Engineer: The target is the ribonuclease VapC from Bifidobacteriaceae, possibly just one domain of it, and the binder is a nanobody.

Target sequence: MIVLDTNVVSEIISRPKPNEAVRDWIISQPLTDMYLTSITVAELLFGVALLDESRKKQRIKQAVSACIETFRNRTIPFDSRAAPHYAVIVAARQRMGNRIGPQDAMIAAIARSRGMAVATRNVRDFEGTGVELINPWERPRSG

Starting nanobody: EVQLVESGGGLVQAGGSLRLSCVASGITEISFYMAWYRQPPGNERDWVATIWNGGTVYADSVKGRFTVSRDNAKNTLYLQMNSLEPEDTATYYCWDLIRKIWGQGTLVTVSS

The two are predicted to dock like this:
Amino acid sequence: MIVLDTNVVSEIISRPKPNEAVRDWIISQPLTDMYLTSITVAELLFGVALLDESRKKQRIKQAVSACIETFRNRTIPFDSRAAPHYAVIVAARQRMGNRIGPQDAMIAAIARSRGMAVATRNVRDFEGTGVELINPWERPRSG
Amino acid sequence: EVQLVESGGGLVQAGGSLRLSCVASGITEISFYMAWYRQPPGNERDWVATIWNGGTVYADSVKGRFTVSRDNAKNTLYLQMNSLEPEDTATYYCWDLIRKIWGQGTLVTVSS
């Protein structure tokens, strides 16, 4: 069970030609094992809202809408189950002098509360959260 | 130039079946991320189903009756529609979520 961070979703749906390693990784995952958070949905919609009116904006808006529909039964909200994990994560990172952004902390908290991994390009942003991290841009070493 | 062309629409009685095809041209393979939408007369386009290379998800209104599949060798996406109801009457579109292009649409009419 894997929560997709915003940068993974954006790579797939917002780029004309997605990174090959990310594409291959996403194809190898069962769709039913992948989840979004309401935080990622909000960030995707915000990204659309920032675009100037254009054909590009309309294409990206449609792609974001399709993604939201695809995951509508696998989008996890930030709720009371995640809240204690958020507090622990943010407090721990602040004590270490390594602040975590609120959006990333909420994503990590959701994933941690459900025993899920997080797929992200920016694994350093999630270090020390107690969440298993997957970087689809970097292929696992074969052995 | 990449183009998507739907076919297989027509008039069918309630309870019947149709198979729609979406053929892609101008590319060597269809995107791993494709969808079917439909636009009932006088309404907006509604999502029907998504295919993610080998995984599929369906709108509740069609789950159990419709099946999406793909044939990469033919650059073709399929929608098998069974147990059709008058409410399924719509123009059906395929959509490439990666390239963000729509097909031209194929009309399905389900008579009672």

Where is the site?

Analyst: On a largely helical face, where hydrophobic target residues such as I13, I26, I27 and L31 lie among polar ones such as R23, Q62 and T70. Numbering is sequential along each chain, not an antibody scheme. All structures and outcomes here are computed, not measured.

Engineer: Each design is compared with the best so far, the reference. What does F32I in the binder's CDR1 do?

Analyst: It is predicted to diminish binding sharply. F32 rests against the target's R23, I26 and I27, while the isoleucine design cannot be placed reliably. A shorter, branched side chain may not cover that patch.

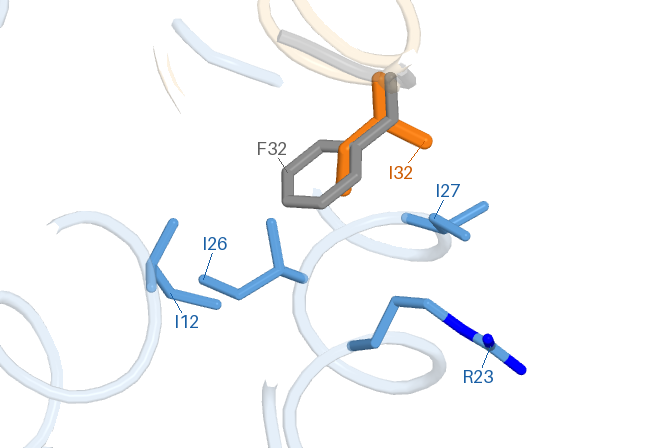
F32I beside target I12, R23, I26 and I27, with the old side chain gray, the new one orange and target residues blue. Throughout, dashed lines are the polar contacts of just the one model drawn; the discussion ignores those that don't recur across predictions.

Engineer: And G55D, in CDR2?

Analyst: The modelled interaction gets much stronger. Glycine only grazes the target's L31, whereas aspartate lies against it and hydrogen-bonds to its backbone. That new anchor plausibly outweighs the lost contact between binder V57 and target T70. This becomes the reference.

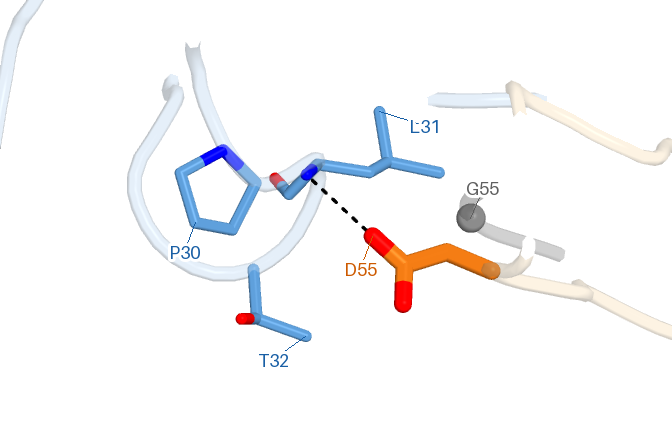
G55D with target P30, L31 and T32.

Engineer: What about W52L, in the same loop?

Analyst: It is predicted to be deleterious, so the reference stays. Tryptophan spans the target's I26, L31, M34 and F71, but leucine reaches only I26, probably leaving the hydrophobic patch underfilled. Binder W47 also loses target R72.

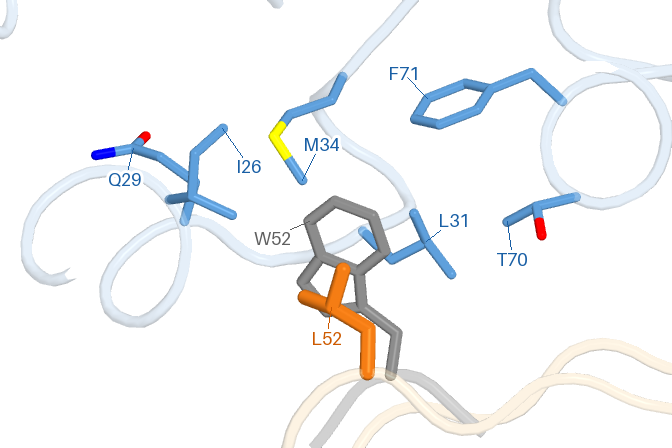
W52L with target I26, Q29, L31, M34, T70 and F71.

Engineer: How does V57P, also in CDR2, fare?

Analyst: Predicted binding falls steeply, and no dependable pose emerges. Valine only brushes the target's L31, T70 and R74, so contacts explain little. Proline may distort the binder's backbone.

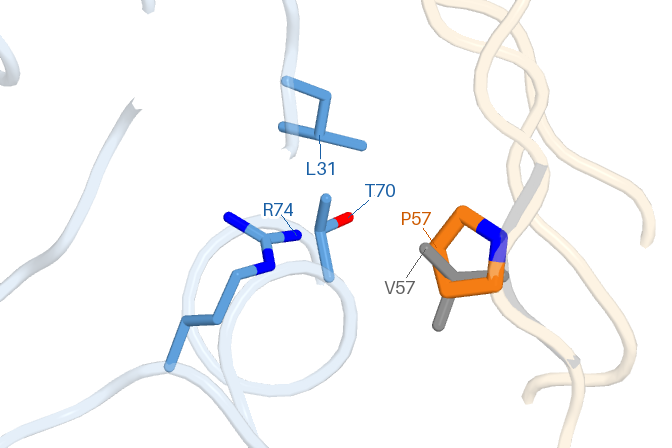
V57P laid onto the earlier design's pose, with target L31, T70 and R74.

Engineer: Suppose Y33F in CDR1 comes with W52M.

Analyst: The pair is predicted to boost binding and becomes the reference. Y33 hydrogen-bonds to the target's T70; phenylalanine, lacking the hydroxyl, meets the hydrophobic I12 and I13 instead. Flexible methionine keeps target L31 and M34 but gives up I26 and F71. Binder F32 gains target I12, and framework Y37 gains a hydrogen bond to Q62, while binder N53 loses its bond to the I27 backbone. Neither edit can be credited alone.

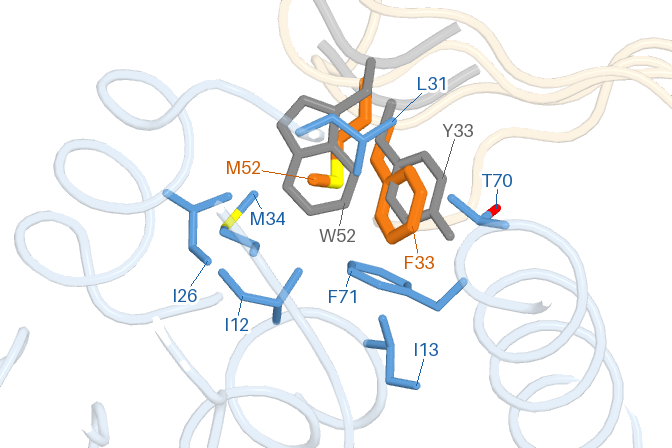
Y33F and W52M with target I12, I13, I26, L31, M34, T70 and F71.

Engineer: What happens with K100H in CDR3?

Analyst: The modelled interaction gets far weaker. Lysine hydrogen-bonds to the target backbone at I13 and R15 and lies along S14, R59 and A63. Histidine loses R15 and S14. Being shorter and mostly uncharged, it probably cannot replace an amine reaching toward backbone carbonyls.

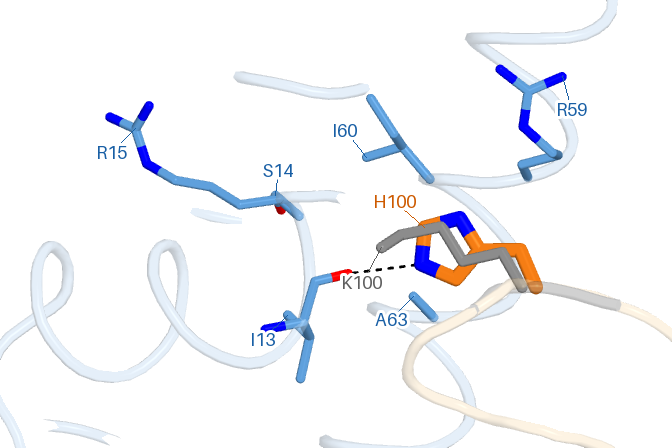
K100H with target I13, S14, R15, R59, I60 and A63.

Engineer: And F32R?

Analyst: It is predicted to be strongly deleterious. The ring's contacts with target I12, R23, I26 and I27 give way to an uncertain placement. Arginine would bring positive charge to a greasy patch beside another arginine, a likely mismatch.

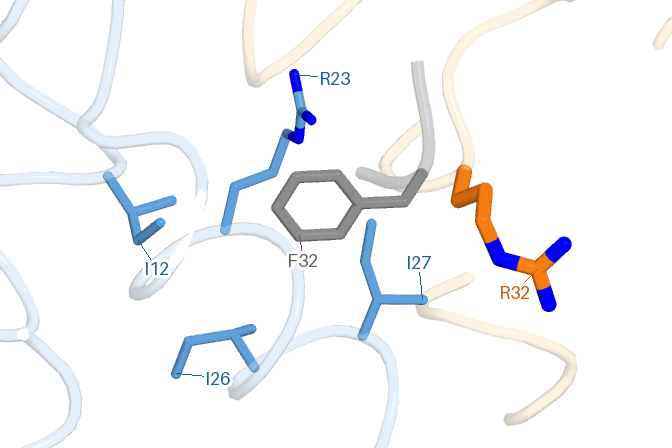
F32R with target I12, R23, I26 and I27.

Engineer: What about W95E with I98L, both in CDR3?

Analyst: Together they are predicted to diminish binding greatly. In the reference, W95 covers the target's Q62 and A63, and I98 touches P18; the variant has no trustworthy pose. Trading a broad ring for a charge looks the harsher change, but the effects cannot be separated.

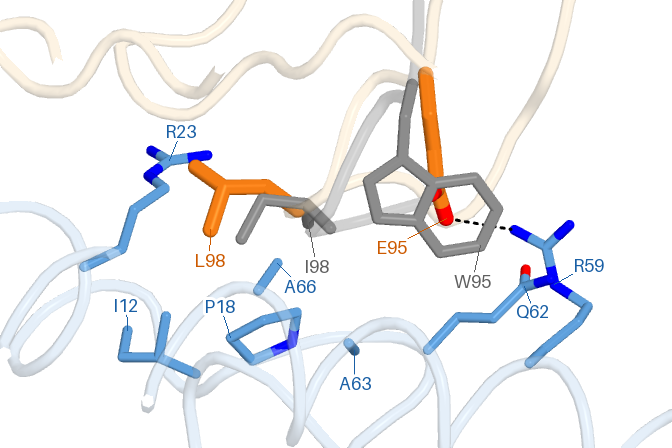
W95E and I98L with target I12, P18, R23, R59, Q62, A63 and A66.

Engineer: And I98G with K100S?

Analyst: Predicted binding is much weaker. Glycine gives up the target's P18 and merely skims R15 and P16. Serine retains R59 but loses lysine's backbone hydrogen bonds, and binder Y37 loses its bond to Q62. Both side chains seem too small for the old contacts.

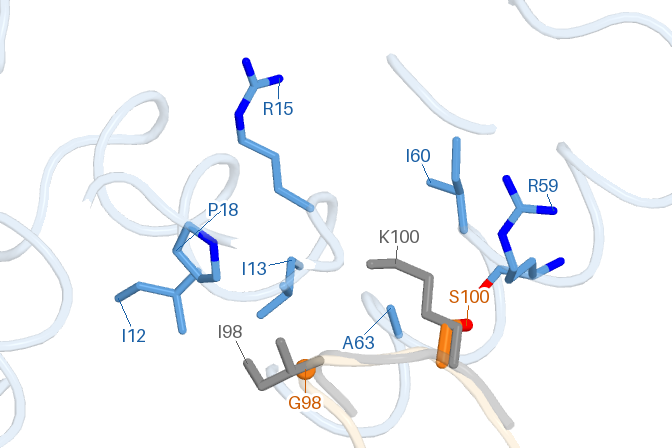
I98G and K100S with target I12, I13, R15, P18, R59, I60 and A63.

Engineer: How does K100E compare?

Analyst: It is predicted to be highly deleterious, with no reliable pose. Glutamate cannot donate lysine's hydrogen bonds to target I13 and R15, and backbone carbonyls would probably repel it, despite the arginines nearby.

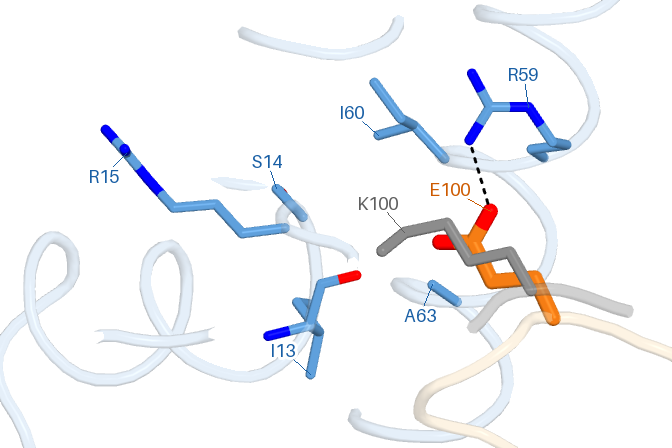
K100E with target I13, S14, R15, R59, I60 and A63.

Engineer: What if D55I accompanies K100S?

Analyst: The modelled interaction weakens drastically, and the binder's position becomes uncertain. Isoleucine cannot make aspartate's bond to the target's L31 backbone, and serine likely falls short of I13 and R15. Either loss could be responsible.

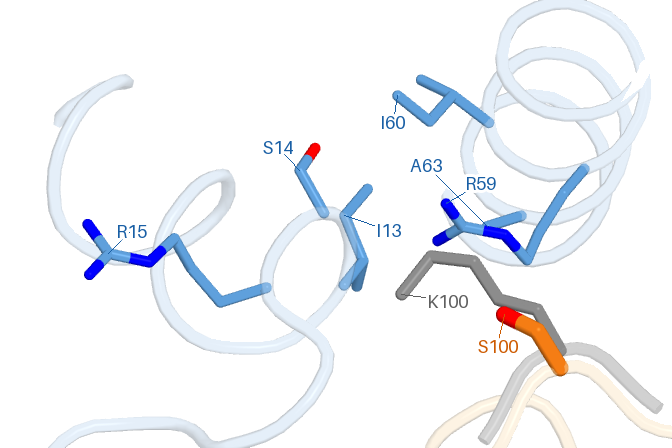
K100S with target I13, S14, R15, R59, I60 and A63.

Engineer: And K100T by itself?

Analyst: It is predicted to diminish binding severely, leaving no credible pose. Threonine can donate a hydrogen bond, but presumably lacks the reach and charge that lysine brings to the target's I13 and R15 backbone.

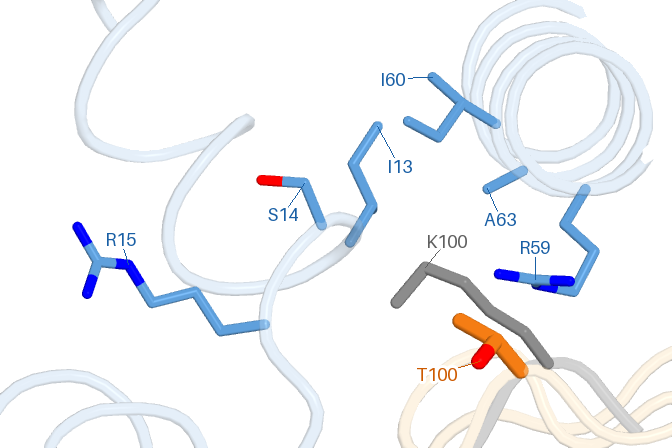
K100T with target I13, S14, R15, R59, I60 and A63.

Engineer: What does F32L do?

Analyst: Predicted binding drops a long way. Phenylalanine's fit against target I12, R23, I26 and I27 is replaced by an unresolved placement. With isoleucine faring similarly, the patch appears to need a flat ring as well as hydrophobicity.

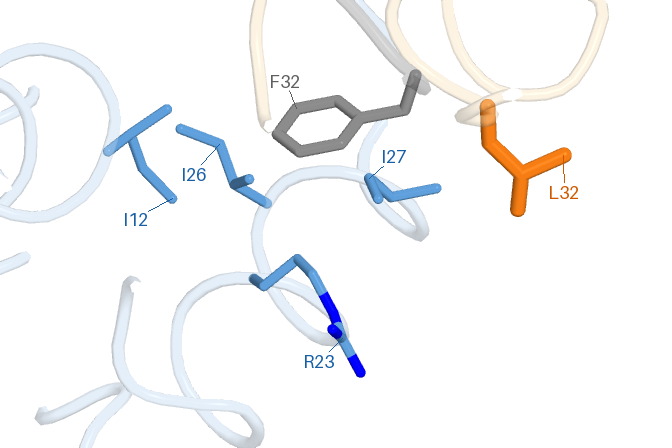
F32L with target I12, R23, I26 and I27.

Engineer: And L97T, in CDR3?

Analyst: It is predicted to be strongly beneficial and becomes the reference. Leucine touches the target's A66, whereas threonine sits against I13 and A63. Binder F33 gains target C67 and T70, and W47 regains R72, though M52 loses M34 and V57 loses T70. Threonine shows no hydrogen bond to the target, so its smaller size may simply let the surfaces settle closer.

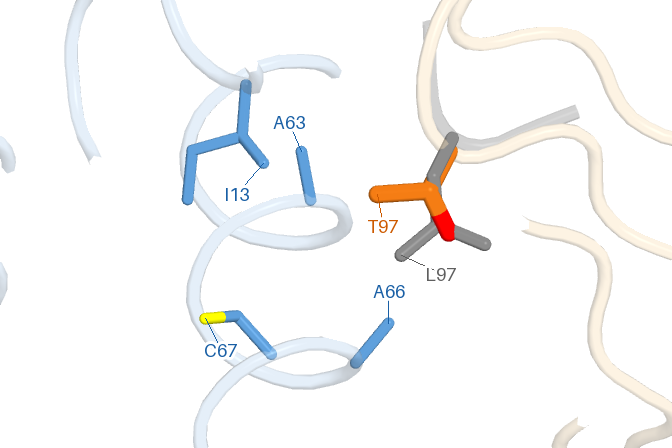
L97T with target I13, A63, A66 and C67.

Engineer: What about F32L with K100R?

Analyst: The modelled interaction gets much weaker. Leucine keeps only I27 of the ring's target partners. Arginine preserves most of lysine's packing and hydrogen-bonds to the target backbone at I13 and S14 rather than I13 and R15. F32L's earlier result could account for the decline, so arginine's own effect is unknown.

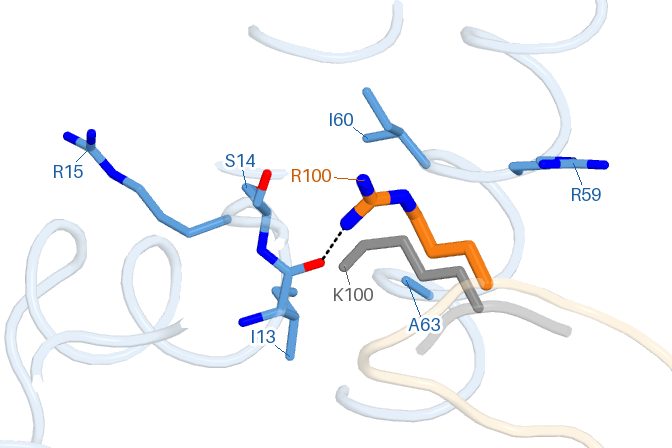
K100R with target I13, S14, R15, R59, I60 and A63.

Engineer: And F32L with T50N, in CDR2?

Analyst: This pair is predicted to be very deleterious, and its pose is unreliable. It removes both the ring and the threonine that hydrogen-bonds to the target's T70. With F32L present, little can be said about asparagine.

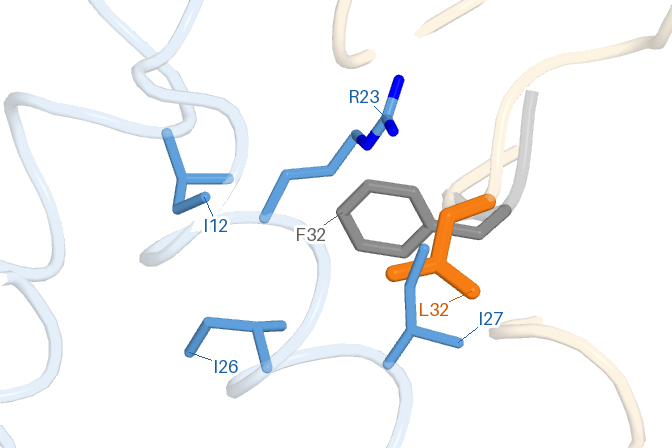
F32L laid onto the earlier design's pose, with target I12, R23, I26 and I27.

Engineer: How does D55T fare?

Analyst: It is predicted to diminish binding heavily. Aspartate's bond to the target's L31 backbone disappears and the pose shifts, bringing threonine against E69 and T70. Binder F32 leaves target R23 and I27 for L31, and F33 leaves I13. This suggests that aspartate helps hold the whole binder in register.

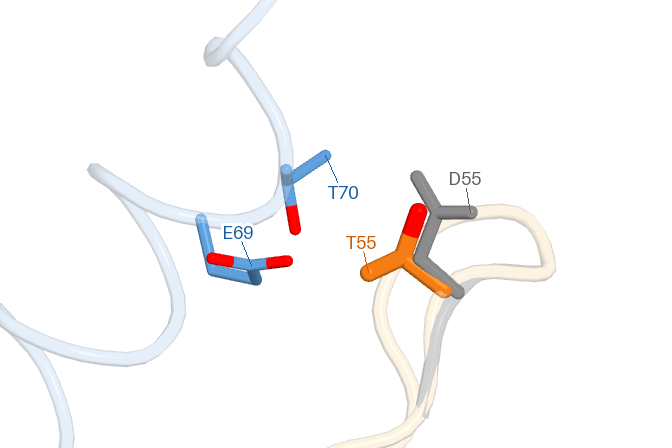
D55T with target E69 and T70, the old binder laid onto the new pose.

Engineer: And F33D with I98L?

Analyst: Predicted binding is far weaker, with no convincing pose. In the reference, F33 contacts the target's I13, C67 and T70, and I98 contacts I12 and P18. Burying aspartate there is probably costly, but I98L is never tried alone and may contribute.

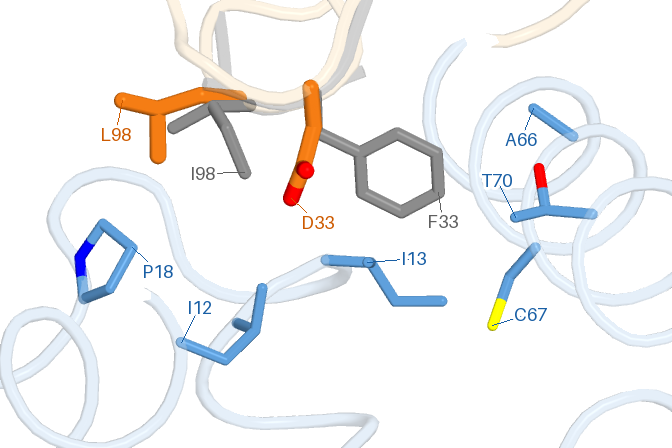
F33D and I98L laid onto the earlier design's pose, with target I12, I13, P18, A66, C67 and T70.

Engineer: Which design is best overall?

Analyst: The one carrying Y33F, W52M, G55D and L97T. It is predicted to bind far more strongly than the start, with a confidently modelled interface.

Final nanobody: EVQLVESGGGLVQAGGSLRLSCVASGITEISFFMAWYRQPPGNERDWVATIMNGDTVYADSVKGRFTVSRDNAKNTLYLQMNSLEPEDTATYYCWDTIRKIWGQGTLVTVSS

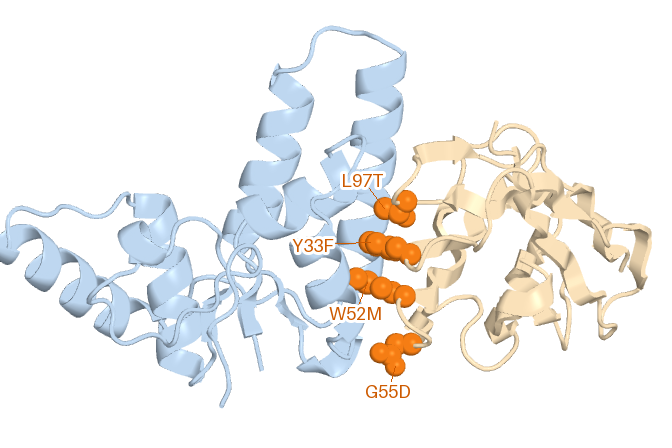
The final complex, with the target pale blue, the binder pale orange and side chains that differ from the start as orange spheres.

Engineer: So what does this target want from a binder?

Analyst: The predictions favor an aromatic ring at binder position 32, over the target's I12, R23, I26 and I27, and two anchors to the target backbone: D55 at L31, and the long, positive K100 at I13 and R15. They also favor compact threonine at 97, and phenylalanine at 33 paired with methionine at 52.

Binder W95 and I98 add hydrophobic cover, while Y37, T50 and N53 hydrogen-bond to the target's Q62, T70 and the backbone around I27, though none of these is tested alone.

The predictions argue against isoleucine, leucine or arginine at 32, shorter or acidic side chains at 100, threonine at 55, leucine at 52 and proline at 57. Acids at 33 or 95 also look unfavorable, but that evidence comes only from paired edits.